The helical face of the 4-amino-4-deoxychorismate mutase from Streptomyces pristinaespiralis posed a problem of mixed chemistry. On this chorismate mutase domain, acidic and basic side chains lay close together among leucines and a tryptophan, so a group that complemented one residue risked a mismatch with its neighbour.

Target sequence: AAATDPLDALRARLDAADAALLDAVRTRLDICLRIGEYKRLHQVPMMQPHRIAQVHANAARYAADHGIDPAFLRTLYDTIITETCRLEDEWI

Starting antibody Fv: VH: QVQLVQSGAEVKKPGASVKVSCKAFGYNFAEQYVHWVRQAPGQGLEWVGWILPEFGGTNYAQKFQGRVTMTRDTSISTAYMELSRLRSDDTAVYYCARKKILTSYLDIWGQGTMVTVSS VL: DIQMTQSPSSVSASVGDRVTIACRASESVSNYLNWYQQRPGKAPQLLIYAASTLYSGVPSRFSGSGSGTDFTLTINSLQPEDFATYYCQQGRRRRLTFGGGTKLEIK

This is the structural model for those sequences.
């Protein structure tokens, strides 16, 4: 039957992976904006570059552990962090 | 389903206070903004302020600073708006509305609470 | 706070007409401009967000356009249920503001 077509099965797995990726990005943005609202309420100063450096260090370690090009993950996180900063400026 | 249900109509005298409640159903109340918007009879929509229930942080329109207090009780998924030192031009329908933290719009609105201020 | 100016304040039209409503912001709101429909006696309902994106369930005869400071809501082929008041709202800043509204009346 159609359920045994290898290409359709691979496409279903890709769709599931894409859904998980999109949800993780949404969740990350949500959490970052909540952190921003907390800082505004409690007058916490802007976090130092250490947090951004830690995020990149974690991504580099992940890339090494899984054979992913570390430059790719660097670029991916730069894109995500840039969007986060844009959203925070609009709400701060 | 996802909805906001508000407390019933109120009639108050000038100088009194009113507290309107807004109970949330079907979503994680603590994590999304609750905005309050009022509408005087025959008039347009006027933003009053918001609360983020998770932390209790608020932001009020300038004209309501000092007279409005927004609070919440996360254990019963309910937001409150209290307006003090009422005057006749506070007569309006008061709406609560949800804004998801990542959006710019108010997607779910309560049914409105009529507050009448008269001698 | 960002001032939102709607025009016209009211418009009379017939079923089948095309109606255009304008909204102007006192400073750029990028595409953080939303439109609401309010029928008499009812709460407002979201119609369009991000200047041009129709909210779920909104008929395709509604469309939005613009960016920055100048925005337009267009209703093609007006239907009886479209006679309502329409509001724009900026969501660029933490403090939201609404336009003054445009009442759409049957001619």
């Amino acid at each position: 039957a159609a359920a045994t077509d290898p290409l359709d099965a691979l496409r279903a797995r890709l769709d599931a992976a894409d859904a998980a990726l999109l949800d993780a990005v949404r969740t990350r943005l949500d959490i970052c904006l909540r952190i921003g609202e907390y800082k505004r309420l409690h007058q916490v100063p802007m976090m130092q570059p250490h947090r951004i450096a830690q995020v990149h260090a974690n991504a580099a370690r992940y890339a090494a552990d899984h054979g992913i090009d570390p430059a790719f993950l660097r670029t991916l996180y730069d894109t995500i962090i840039t969007e986060t900063c844009r959203l925070e400026d609009e709400w701060i | 389903q996802v909805q906001l249900v508000q407390s019933g109509a109120e009639v108050k005298k000038p100088g009194a206070s009113v507290k309107v409640s807004c109970k949330a159903f079907g979503y994680n109340f603590a994590e999304q903004y609750v905005h309050w918007v009022r509408q005087a009879p025959g008039q347009g929509l006027e933003w009053v302020g918001w609360i983020l229930p998770e932390f209790g942080g608020t932001n009020y329109a300038q004209k309501f600073q000092g007279r409005v207090t927004m609070t919440r009780d996360t254990s019963i998924s309910t937001a409150y708006m209290e307006l003090s030192r009422l005057r006749s031009d506070d007569t309006a329908v008061y709406y609560c509305a949800r804004k998801k933290i990542l959006t710019s719009y108010l997607d779910i609105w309560g049914q409105g609470t009529m507050v009448t201020v008269s001698s | 706070d960002i001032q939102m100016t709607q025009s016209p304040s009211s418009v009379s039209a017939s079923v089948g007409d095309r109606v255009t409503i304008a909204c102007r912001a006192s400073e750029s709101v990028s595409n953080y401009l939303n439109w609401y429909q309010q029928r008499p006696g009812k709460a407002p309902q979201l119609l369009i967000y991000a200047a041009s994106t129709l909210y779920s369930g909104v008929p395709s005869r509604f469309s939005g356009s613009g960016s920055g400071t100048d925005f337009t809501l267009t209703i093609n082929s007006l239907q009886p249920e479209d006679f309502a008041t329409y509001y724009c709202q900026q969501g660029r800043r933490r403090r939201l503001t609404f336009g003054g509204g445009t009442k759409l009346e049957i001619k």

All structures and binding outcomes were computational predictions, and none was measured experimentally. Numbering is sequential along each chain shown. Antibody residues are labelled heavy-chain or light-chain, and all others belong to the target.

## Design 1: heavy-chain I101F/light-chain N31S

I101F/N31S, applied to the starting antibody, yielded a tighter predicted binder. In CDR-H3, heavy-chain Ile101 had rested against target Asp30, Leu33 and Arg34. Phenylalanine kept those partners and also reached Glu37 and Trp91, although some other contacts lapsed, including the hydrogen bond from light-chain Tyr32 to Arg86.

Light-chain position 31, in CDR-L1, had no steady contact before or after. The broader aromatic surface was therefore the likelier cause, though it was not tested alone. Both mutations were carried forward.

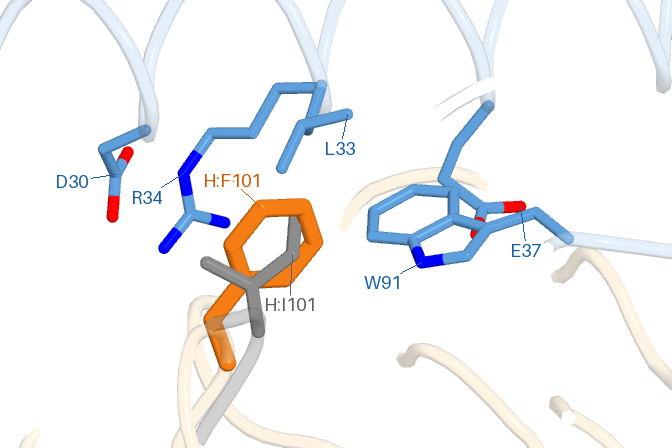
Heavy-chain I101F, with the old side chain gray, the new one orange, and target Asp30, Leu33, Arg34, Glu37 and Trp91 blue. Throughout, dashed lines are the polar contacts of just the one model drawn; the text follows the consensus of the predictions, so the two can differ.

## Design 2: heavy-chain F101D/light-chain R94I

Engineered into the running best, F101D/R94I greatly loosened predicted binding. The pair removed both the CDR-H3 ring and a CDR-L3 arginine that had formed a salt bridge with Glu37 and touched Trp91 and Ile92. No reliable pose emerged. An aspartate near Asp30 and Glu37 was plausibly repelled, but the lost arginine could have mattered as much. Neither mutation was kept.

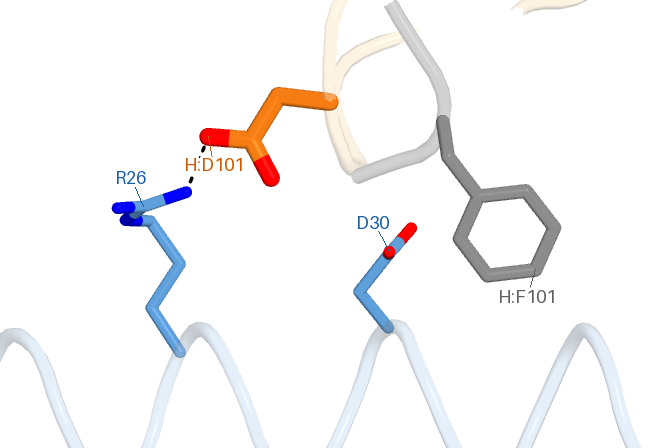
Heavy-chain F101D near target Arg26 and Asp30, with the old binder laid onto the new pose.

## Design 3: heavy-chain F101R/L102V

When F101R/L102V was introduced into the running best, modelled binding was essentially unchanged. The arginine covered the ring's former partners except Trp91 and formed salt bridges with Asp30 and Glu37, but sat near the like charge of Arg34. Next to it in CDR-H3, valine kept leucine's contact with Asp30 and added Leu29. Heavy-chain Glu31 and Phe55 lost their hold on Arg34, so gains and costs may have cancelled. The running best stood.

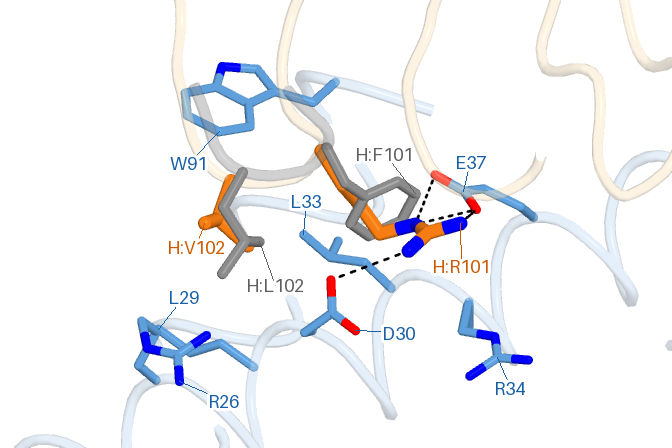
Heavy-chain F101R/L102V among target residues including Leu29, Asp30, Arg34 and Glu37.

## Design 4: heavy-chain Y33L/G57R

Variant Y33L/G57R showed a gain in computed affinity. Heavy-chain Gly57, in CDR-H2, had only grazed Leu41. Arginine extended along Glu37 and Arg40 and formed a salt bridge with the former. In CDR-H1, heavy-chain Tyr33 had hydrogen-bonded to Glu37, whereas leucine found no steady partner.

Glu37 thus exchanged a neutral partner for a charged one, which may have outweighed repulsion from Arg40. The mutations' separate contributions were unresolved, and both were carried forward.

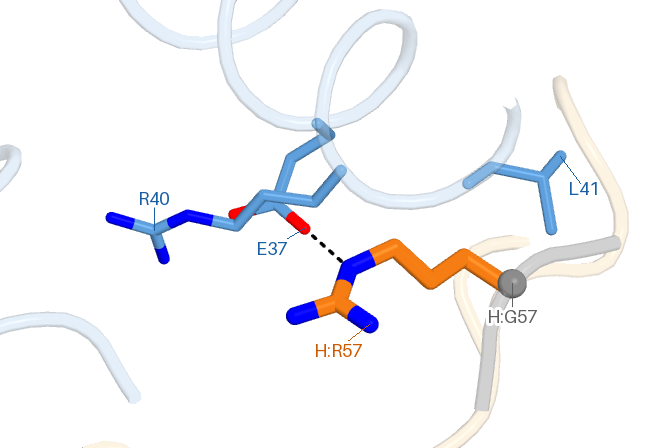
Heavy-chain G57R with target Glu37, Arg40 and Leu41.

## Design 5: heavy-chain K99Q/light-chain R92K

With K99Q/R92K introduced, binding was predicted to stay about the same. Heavy-chain position 99, in CDR-H3, made no steady contact with either side chain. In CDR-L3, lysine still lay against Glu90 but lacked arginine's salt bridge to it. It also avoided the like charge of Arg86, a possible compensation. The pair was not adopted.

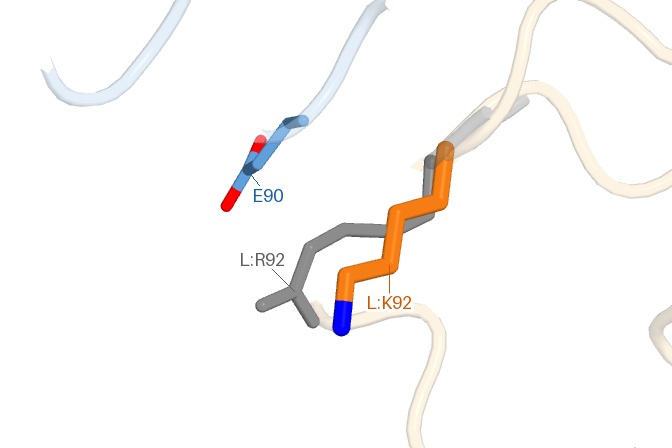
Light-chain R92K beside target Glu90.

## Design 6: heavy-chain L102Y

L102Y, applied alone, yielded a far looser predicted binder and was discarded. Heavy-chain Leu102 had fitted against Asp30 and Trp91, while the tyrosine variant could not be placed with confidence. Since valine had been tolerated in Design 3, this CDR-H3 position probably had room for a modest aliphatic group but not a long, rigid ring.

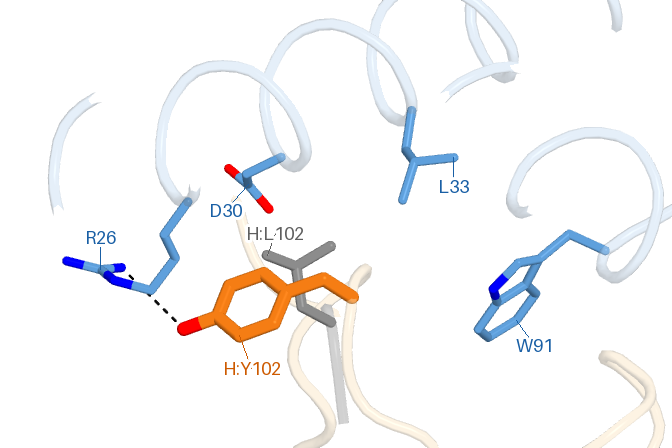
Heavy-chain L102Y with target Arg26, Asp30, Leu33 and Trp91.

## Design 7: heavy-chain R57W/light-chain R94S

Engineered into the running best, R57W/R94S sharply loosened modelled binding. Both arginines had formed salt bridges with Glu37, which neither tryptophan nor serine could replace. Leaving that carboxylate without its positive partners was a plausible cause, although the new pose was too uncertain to interpret. Both arginines were retained.

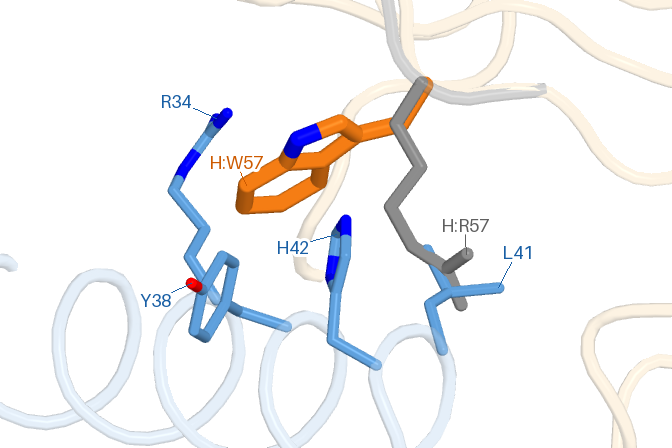
Heavy-chain R57W near target Arg34, Tyr38, Leu41 and His42, with the old binder laid onto the new pose.

## Design 8: heavy-chain F101Y

When F101Y was introduced into the running best, predicted binding improved. The ring stayed against Leu33, Arg34 and Glu37 and traded Trp91 for Asp30. Tyrosine also hydrogen-bonded to Glu37 and to the backbone of Leu33 and Arg34. Elsewhere, heavy-chain Arg57 and light-chain Arg92 gained hydrogen bonds to Ile92 and Trp91, respectively.

The only chemical change was a hydroxyl, which apparently let the ring satisfy its polar surroundings while preserving broad packing. This design became the running best.

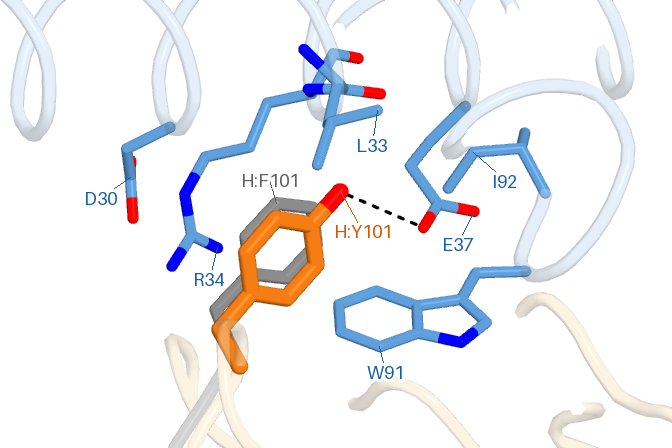
Heavy-chain F101Y among target residues including Asp30, Leu33, Arg34 and Glu37.

## Design 9: heavy-chain R57T/light-chain Y32A

Variant R57T/Y32A showed a loss in computed affinity. The short threonine touched only Leu41, giving up arginine's salt bridge to Glu37 and hydrogen bond to the Ile92 backbone. In CDR-L1, alanine removed the tyrosine's hydrogen bond to Arg86, which had returned in the running best. Either loss could have been responsible, and the pair was dropped.

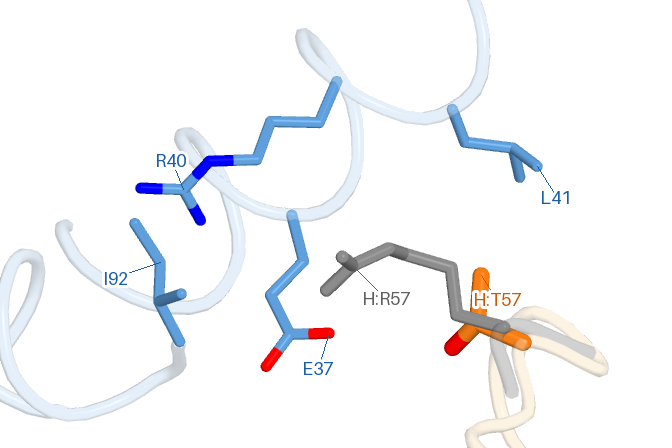
Heavy-chain R57T with target Glu37, Arg40, Leu41 and Ile92.

## Design 10: heavy-chain Y101L/light-chain Y32S

With Y101L/Y32S introduced, binding was predicted to weaken severely. Leucine touched Leu33, Arg34 and Ile92 but lost Asp30, Glu37 and the tyrosine's hydrogen bonds. Serine merely brushed Trp91, its hydroxyl presumably held too short to reach Arg86. The result suggested that polar groups needed reach here, without showing which tyrosine mattered more. Both tyrosines stayed.

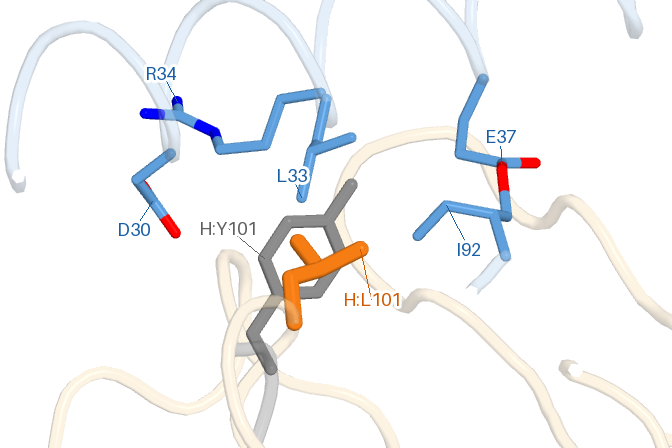
Heavy-chain Y101L with target Asp30, Leu33, Arg34, Glu37 and Ile92.

## Design 11: heavy-chain E54Y/light-chain R92Y

E54Y/R92Y yielded a much looser predicted binder. In CDR-H2, glutamate's salt bridge to Arg34 gave way to a glancing contact. The light-chain tyrosine lay against Arg86 and bonded to it through its own backbone, but arginine's links to Glu90 and Trp91 were gone. Heavy-chain Arg57 also lost its salt bridge to Glu37. The new contacts, including a salt bridge from heavy-chain Glu31 to Arg34, seemingly could not compensate, and the pair was set aside.

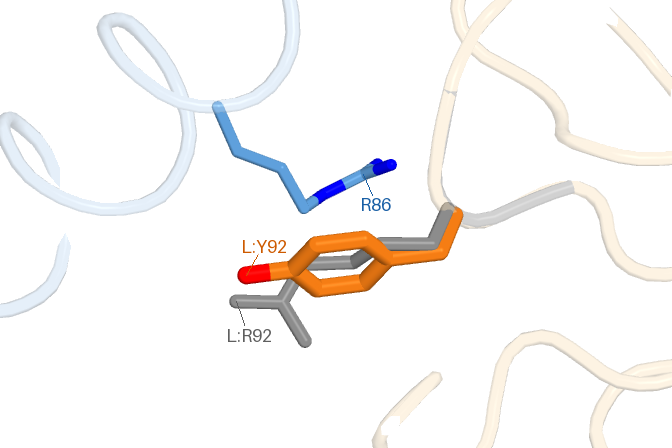
Light-chain R92Y beside target Arg86, with the old binder laid onto the new pose.

## Design 12: heavy-chain E31Y

Engineered into the running best, the E31Y mutation preserved predicted binding. This CDR-H1 residue hydrogen-bonded to Arg34 through its backbone, which probably explained why the side chain could be exchanged. Tyrosine kept that bond and added packing against Arg34 without evident benefit. It was not carried forward.

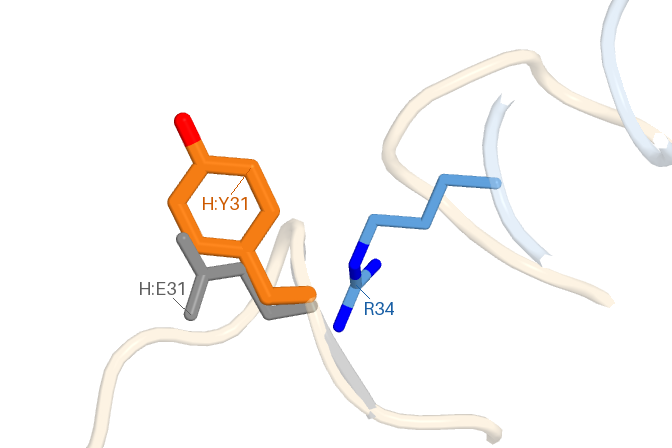
Heavy-chain E31Y beside target Arg34.

## Design 13: heavy-chain L102Y/light-chain R92N

When L102Y/R92N was introduced, modelled binding was greatly weakened. The leucine had touched Asp30, and the arginine had paired with Glu90, but no dependable pose showed what replaced those contacts. Heavy-chain L102Y had been very damaging alone in Design 6, so little could be inferred about the asparagine. Neither mutation was kept.

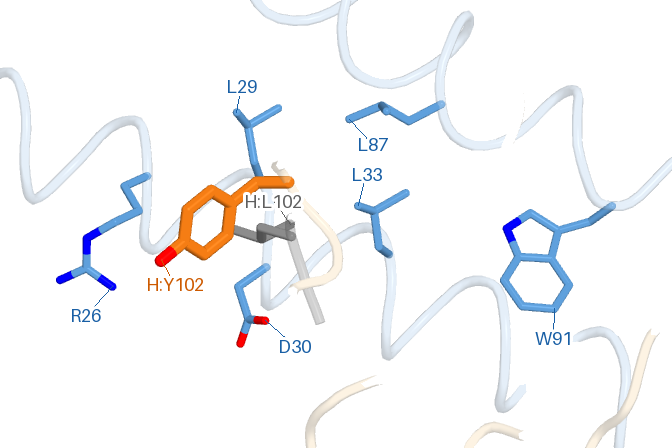
Heavy-chain L102Y among target residues including Leu29, Asp30, Leu33 and Trp91.

## Design 14: heavy-chain T103L

Variant T103L showed a large loss in computed affinity and was rejected. Heavy-chain Thr103 had only skimmed Trp91, and the leucine variant had no trustworthy pose, so the contacts did not explain the result. One possibility was that the small, polar threonine supported the shape of CDR-H3.

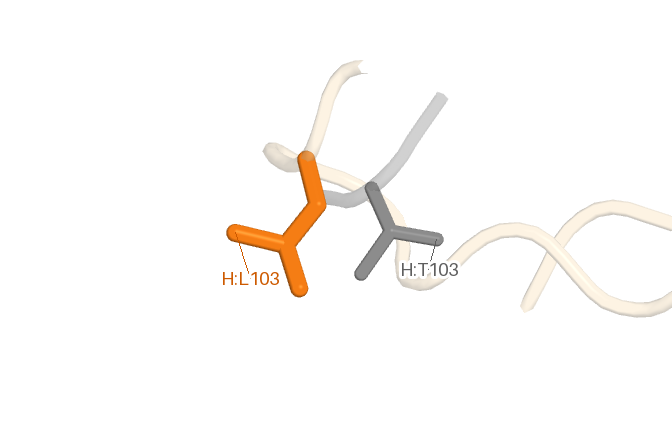
Heavy-chain T103L, with no target residue close enough to be drawn.

## The final design

Design 8 was the best overall, carrying heavy-chain Y33L/G57R/I101Y and light-chain N31S relative to the start. It was predicted to bind far better than the starting antibody, with moderate confidence in the modelled interface.

Final sequence: VH: QVQLVQSGAEVKKPGASVKVSCKAFGYNFAEQLVHWVRQAPGQGLEWVGWILPEFGRTNYAQKFQGRVTMTRDTSISTAYMELSRLRSDDTAVYYCARKKYLTSYLDIWGQGTMVTVSS VL: DIQMTQSPSSVSASVGDRVTIACRASESVSSYLNWYQQRPGKAPQLLIYAASTLYSGVPSRFSGSGSGTDFTLTINSLQPEDFATYYCQQGRRRRLTFGGGTKLEIK

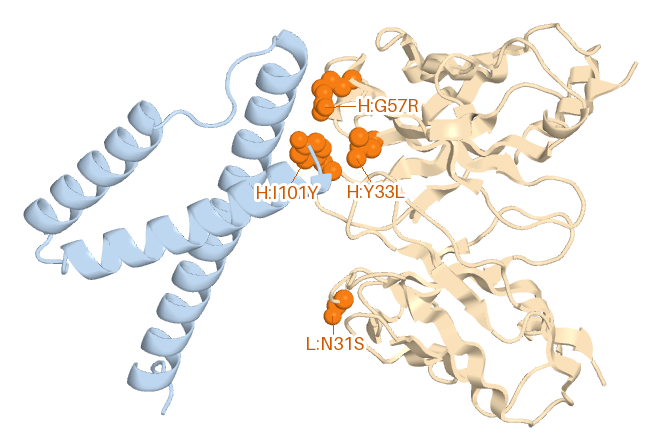
The final complex, with the target pale blue, the binder pale orange, and side chains that differ from the start as orange spheres.

## What the predictions favored

The predictions favored an interface centred on target Arg34 and Glu37. The clearest preference was tyrosine at heavy-chain position 101, combining ring packing with hydrogen bonds. Around it, they favored complementary charges: heavy-chain Arg57 and light-chain Arg94 for Glu37, and heavy-chain Glu54 for Arg34. Elsewhere, they favored arginine or lysine at light-chain position 92 beside Glu90, and light-chain Tyr32 for Arg86. These supporting preferences came from paired mutations and were less certain.

Heavy-chain position 102 suited leucine or, in one pairing, valine, while heavy-chain position 31 accepted glutamate or tyrosine. The predictions argued against tyrosine at heavy-chain position 102 and leucine in place of heavy-chain Thr103. More tentatively, they disfavored an acid at heavy-chain position 101 and trading the salt-bridging residues for neutral ones, even large aromatics.